# Substitutions in a minibinder against a DUF3891 family protein

The target is a DUF3891 family protein from Cytophagales.

Target sequence: MIVKAIPTGWEVIYQRAHGLLAAQLAHHWKWDEAPLYWTHTLLAIAEHDDGLAEAQSPHNLTEAGAPKHFMQLGYTPEQYRNVMEIASSKSRWNALMTSMHLTFLYSNTKEDKELLKFLEEQLEYQRVLLKGLNIQKHQAERMYYFVEWCDALSLLLCMDRVQPDQRKMEISQGPDGTFHQLWQGPTGELRVEPWPFKENKFVVDVEYRNLDQLQFESIKALSEGLQKAPVQVRKWKFAKS

Starting binder sequence: MKIIKLEFKSEKEAEEAAKKLRKILKKEKKKSGGKLKNAKYRVVVYPEFYLEPGLEPIYYVLIDFSKE

All structures and binding effects here are computed predictions, not experimental measurements.

## Mutant 1

The binder takes methionine in place of Lys2, which grazes target Pro7, and isoleucine in place of Leu62, which rests against target Ala5, Trp10 and Leu214. Predicted binding is much weaker than for the starting design, which remains the incumbent. No reliable pose emerges. Isoleucine's branching near the backbone may fit poorly, but the two effects cannot be separated.

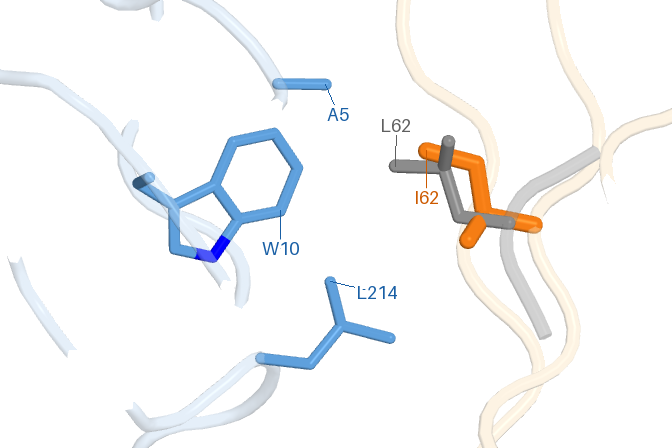
Isoleucine (orange) in place of Leu62 (gray), with target Ala5, Trp10 and Leu214 (blue). The close-ups each come from a single predicted structure, whose polar contacts are dashed; some don't hold up in repeat predictions, and the text doesn't count them.

## Mutant 2

This mutant has phenylalanine in place of Ile3 and asparagine in place of Pro47. Ile3 pairs backbones with target Pro7 and also touches Gly9 and Leu214; Pro47 meets target Gln72. The predicted loss is large, and the binder cannot be placed with confidence. Crowding at position 3 or loss of proline's rigidity could be responsible.

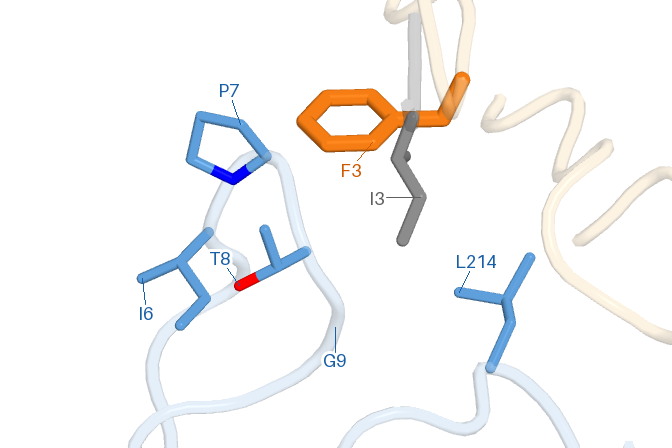
Phenylalanine in place of Ile3, overlaid on the incumbent's pose, with target Pro7, Gly9 and Leu214.

## Mutant 3

The substitutions are leucine in place of Tyr41, methionine in place of Val44 and proline in place of Leu51. Tyr41 has no lasting contact, Val44 touches target Leu214 and Gln215, and Leu51 lies against target Leu155, Leu156 and Met159. Predicted binding is much stronger, and all three carry forward.

Met44 keeps valine's partners and adds target Trp10, Ala64 and Ala66. Pro51 meets target Leu156, Met159 and Arg161. Binder Tyr50 now touches that arginine, though binder Phe49 loses its backbone hydrogen bond to it, and binder Lys5 bonds to the backbone of target Ala5. Methionine's reach plausibly fills a hydrophobic patch while proline steadies the loop, but neither is tested alone.

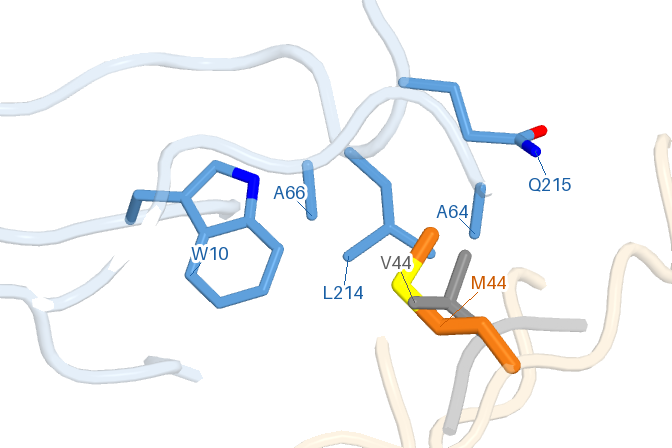
Methionine in place of Val44, with target Trp10, Ala64, Ala66, Leu214 and Gln215.

## Mutant 4

Next come arginine in place of Lys2, isoleucine in place of Tyr50 and lysine in place of Glu52. Tyr50 leans on target Arg161, while Lys2 only brushes target Pro7, and Glu52 target Leu156 and Met169. The mutant is a poorer predicted binder than the incumbent. Arg2 and Lys52 find hydrogen bonds to the target backbone, but Ile50 hardly reaches target Arg161 and binder Lys5 loses its bond. Those losses may outweigh the additions.

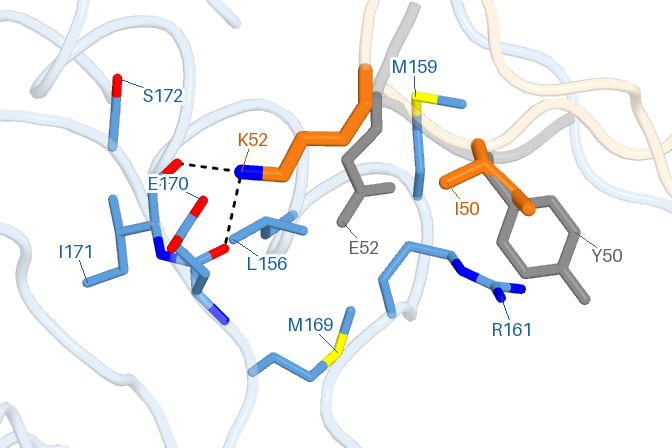
Isoleucine in place of Tyr50 and lysine in place of Glu52, with target Arg161, Glu170 and Ile171.

## Mutant 5

The binder receives proline in place of Glu7 and threonine in place of Ile58, both strand residues without persistent target contact. The pair is expected to enhance affinity, and this becomes the incumbent.

Neither new residue engages the target. However, binder Lys2 gains a backbone hydrogen bond with target Pro7 and binder Glu52 a salt bridge with target Arg161, while binder Met1 loses contacts. The benefit is presumably indirect.

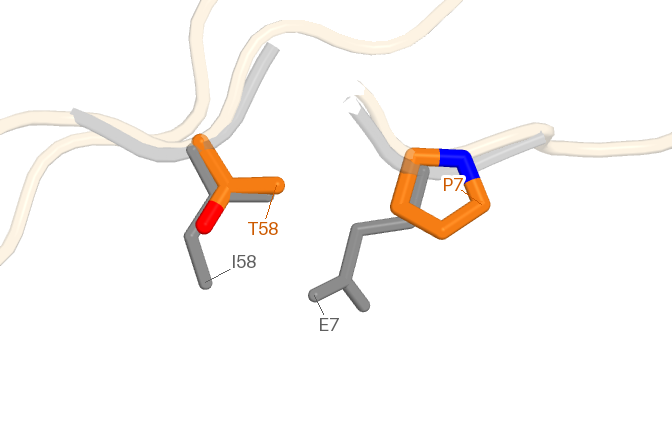
Proline in place of Glu7 and threonine in place of Ile58, with no target residue near enough to show.

## Mutant 6

This mutant combines arginine in place of Phe49, tyrosine in place of Leu55 and tryptophan in place of Asp64. Phe49 nestles against target His69, Met71 and Gln72; Leu55 skims target Arg161, and Asp64 target Leu214. A large predicted loss follows, with no dependable pose. Putting a charge where an aromatic ring sits is one possible cause.

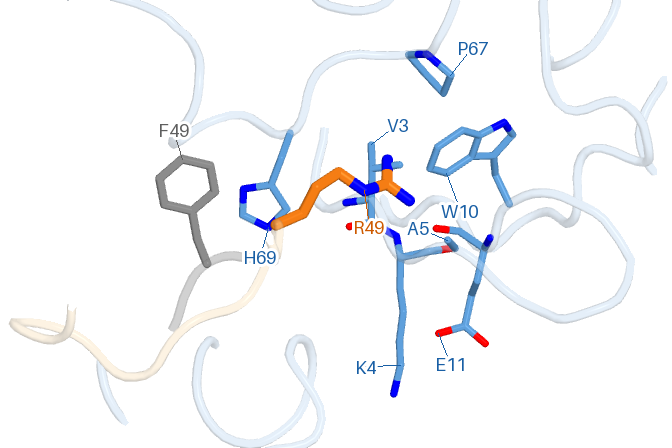
Arginine in place of Phe49, overlaid on the incumbent's pose, with target Val3, Trp10 and His69.

## Mutant 7

Here the binder has alanine in place of Met44, tryptophan in place of Tyr50 and alanine in place of Pro51. Met44 covers the patch around target Trp10, Tyr50 touches target Arg161, and Pro51 contacts target Leu155, Leu156, Met159 and Arg161. Predicted binding is far weaker, and the bound arrangement is uncertain. The alanines probably leave hydrophobic surface uncovered, though tryptophan's bulk may also matter.

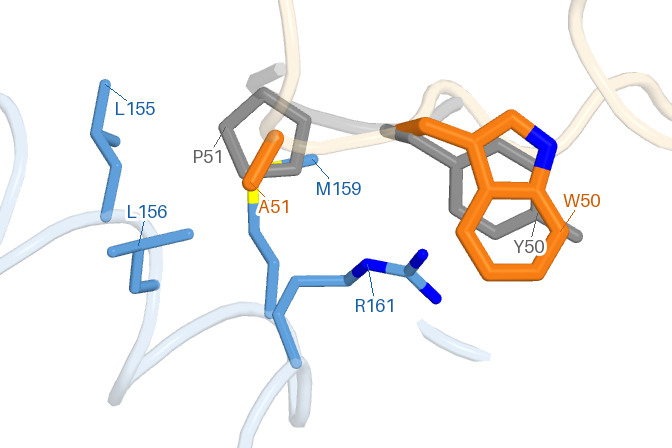
Alanine in place of Pro51 and tryptophan in place of Tyr50, overlaid on the incumbent's pose, with target Leu155, Leu156, Met159 and Arg161.

## Mutant 8

The loop takes alanine in place of Tyr50 and lysine in place of Glu52. Both old residues touch target Arg161; Glu52 forms a salt bridge with it and also meets target Met169. The pair is expected to reduce affinity. Lys52 bridges to target Glu170 instead, and Ala50 makes only glancing contacts, suggesting that the new charge pair does not make up for releasing the target's arginine.

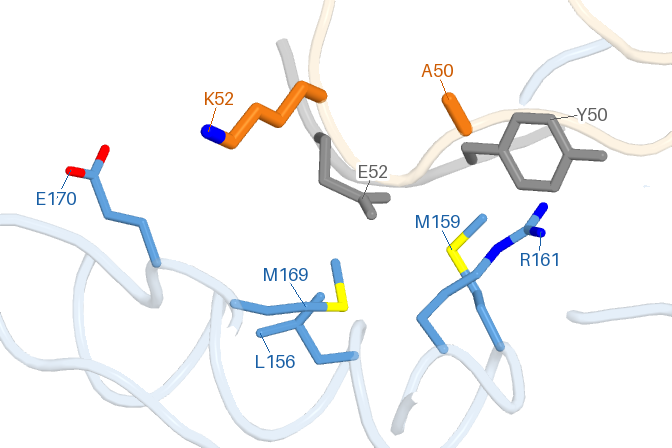
Lysine in place of Glu52 and alanine in place of Tyr50, with target Arg161, Met169 and Glu170.

## Mutant 9

The substitutions are histidine in place of Arg42, valine in place of Pro51 and methionine in place of Leu62. In order, the old residues contact the target at Gln215, around Leu156, and at Ala5, Trp10 and Leu214. This is a much poorer predicted binder.

His42 keeps a hydrogen bond to target Gln215 but loses the packing, Val51 loses target Arg161, and Met62 loses target Leu214. Hydrogen bonds from binder Lys2 and Lys5 also vanish, so the cost may be cumulative.

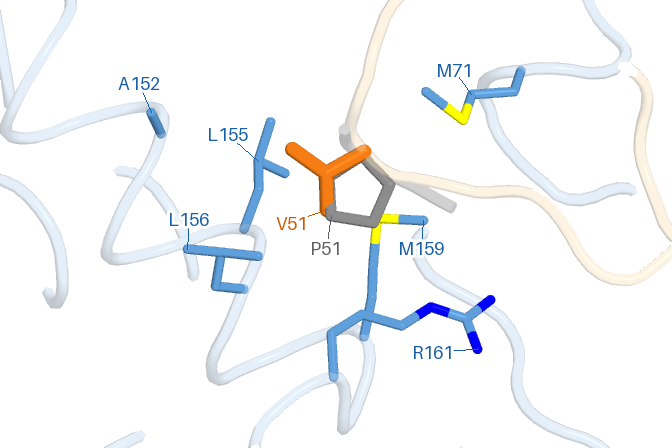
Valine in place of Pro51, with target Leu155, Leu156, Met159 and Arg161.

## Mutant 10

Leucine goes in place of both Tyr46 and Asp64. Tyr46 lies against target Trp10, Ala66 and Gln72, hydrogen bonding to Gln72 and the target backbone at Pro67 and His69; Asp64 grazes target Leu214. The predicted loss is large, and no credible pose is found. Leucine lacks tyrosine's ring and hydroxyl, a likely but unisolated cause.

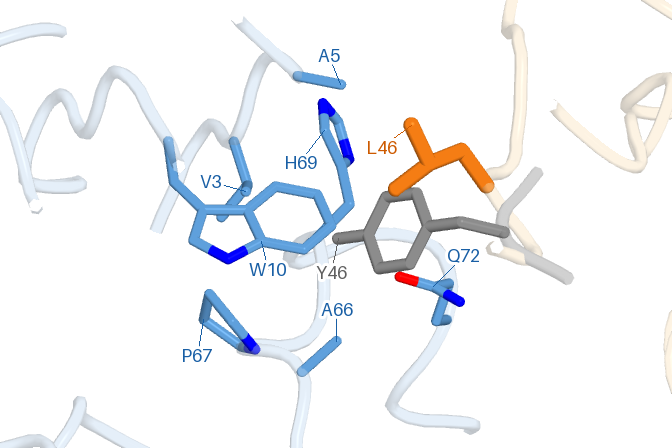
Leucine in place of Tyr46, with target Trp10, Pro67, His69 and Gln72.

## Mutant 11

This mutant carries alanine in place of Met1, tyrosine in place of Lys5 and isoleucine in place of Phe49. Met1 brushes target Pro7, Lys5 bonds to target Ala5, and Phe49 touches target His69, Met71 and Gln72. Together they are expected to reduce affinity sharply. Without a trustworthy pose, loss of the lysine's bond or the phenylalanine's flat ring is only a tentative explanation.

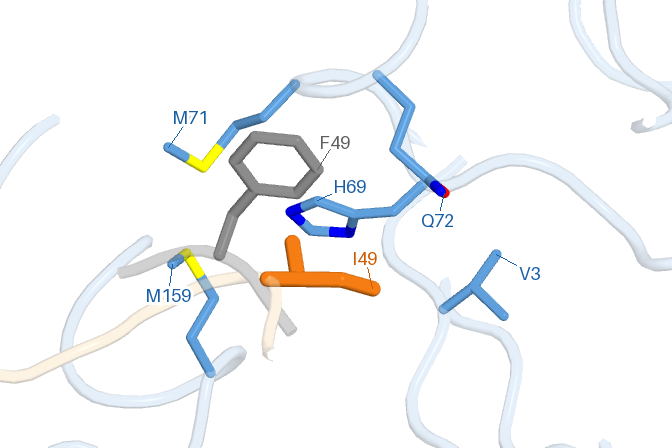
Isoleucine in place of Phe49, with target His69, Met71 and Gln72.

## Mutant 12

The binder takes asparagine in place of Tyr46, which bonds to target Pro67, His69 and Gln72, and glutamate in place of Asp64, which skims target Leu214. Predicted binding is much weaker, with no settled pose. Since glutamate preserves the charge at a marginal position, suspicion falls on asparagine, which is polar but probably too short to stand in for tyrosine.

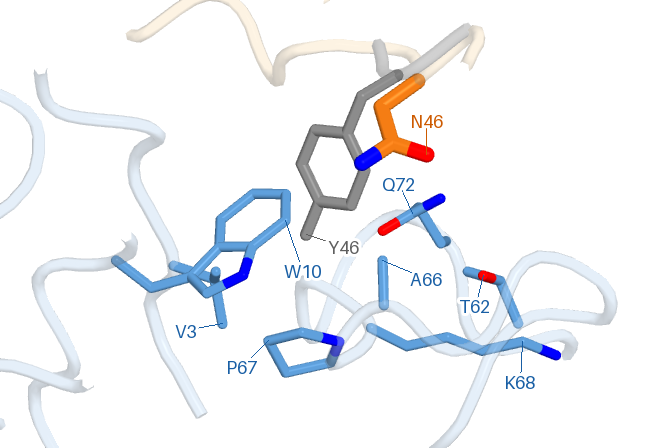
Asparagine in place of Tyr46, overlaid on the incumbent's pose, with target Trp10, Ala66, Pro67 and Gln72.

## Mutant 13

Next are lysine in place of Met1, phenylalanine in place of Pro51 and tyrosine in place of Leu62. Met1 grazes target Pro7, Pro51 sits on target Leu155, Leu156, Met159 and Arg161, and Leu62 on target Ala5, Trp10 and Leu214. The result is a large predicted loss.

Phe51 reaches target Ala152 but gives up Met159 and Arg161, Tyr62 loses target Trp10, and binder Lys2 and Lys5 lose their hydrogen bonds. The rings may suit these surfaces less well than proline and leucine.

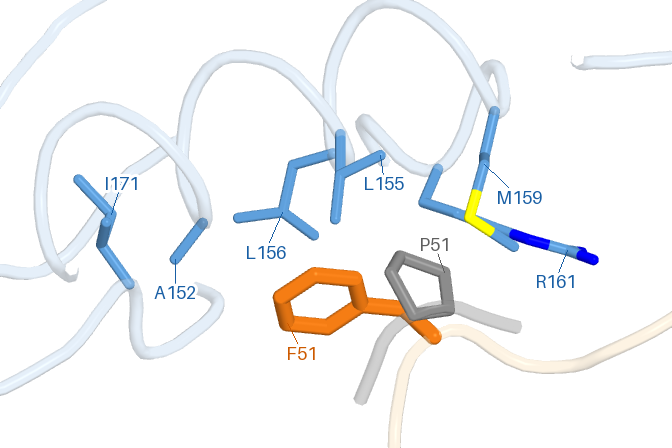
Phenylalanine in place of Pro51, with target Ala152, Leu155, Leu156 and Met159.

## Mutant 14

This mutant has tryptophan in place of Met1 and methionine in place of Leu55, residues that lightly touch target Pro7 and Arg161, respectively. Predicted binding is essentially unchanged, and the incumbent stays. Trp1 settles against target Pro7 while Met55 remains marginal. Extra packing at a chain end apparently adds little.

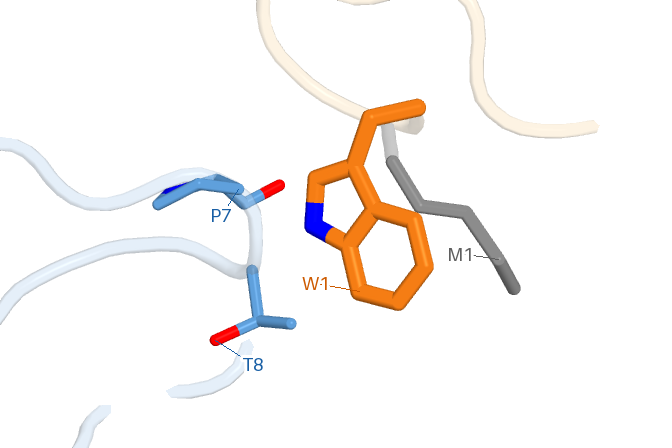
Tryptophan in place of Met1, with target Pro7 and Thr8.

## Mutant 15

The loop receives leucine in place of Phe49, which touches target His69, Met71 and Gln72, and tyrosine in place of Glu52, the salt-bridge partner of target Arg161. The mutant is a far poorer predicted binder.

Leu49 retains only target Met71. Tyr52 finds a new surface, including target Phe104 and Leu155, and hydrogen bonds to target Asp151. Binder Glu48 takes over the salt bridge, but binder Pro51 and Leu62 lose contacts. The new packing seems not to repay the old.

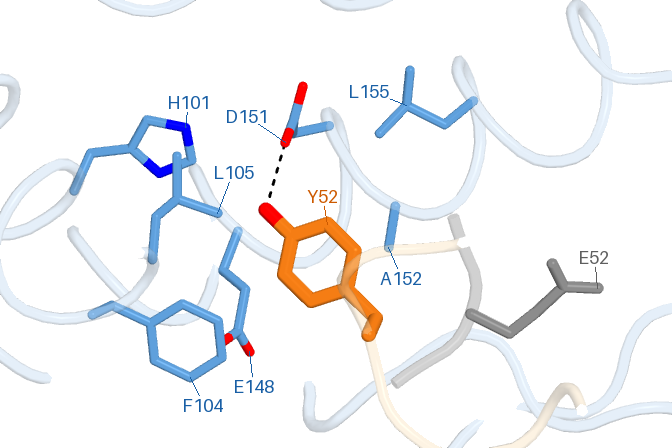
Tyrosine in place of Glu52, with the incumbent overlaid on the new pose, near target Phe104, Asp151 and Leu155.

## What the predictions favor

The best design is mutant 5, which carries Pro7, Leu41, Met44, Pro51 and Thr58. Its modelled interface is confident, and its predicted binding is much stronger than the starting design's.

Final binder sequence: MKIIKLPFKSEKEAEEAAKKLRKILKKEKKKSGGKLKNAKLRVMVYPEFYPEPGLEPTYYVLIDFSKE

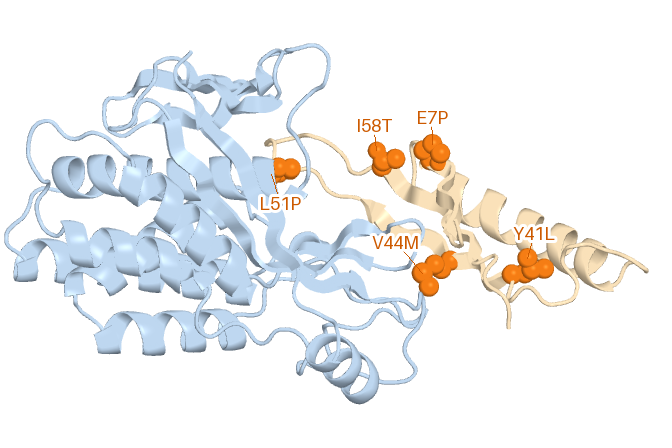
The final complex, with the target pale blue, the binder pale orange and the substituted side chains as orange spheres.

The predictions favor hydrophobic cover for target Trp10 and Leu214, supplied by binder Ile3, a long, flexible Met44 and Leu62. Alongside, binder Lys2, Ile3 and Lys5 hydrogen bond to the target backbone at Pro7 and Ala5, and binder Arg42 holds target Gln215. The target stretch from Ala66 to Gln72 appears to prefer aromatics: tyrosine, with its hydroxyl, at binder position 46 and phenylalanine at 49. In the binder loop, proline is favored at 51 against target Leu155, Leu156 and Met159, with tyrosine at 50 and an acidic side chain at 52 engaging target Arg161.

Mutants with predicted losses include those that shrink binder positions 44 or 50, remove the ring at 46 or 49, replace Pro51 or Leu62, or put lysine or tyrosine at 52. Every mutant combines substitutions, so each preference is an inference, but the predictions consistently disfavor trading these contacts for new ones elsewhere.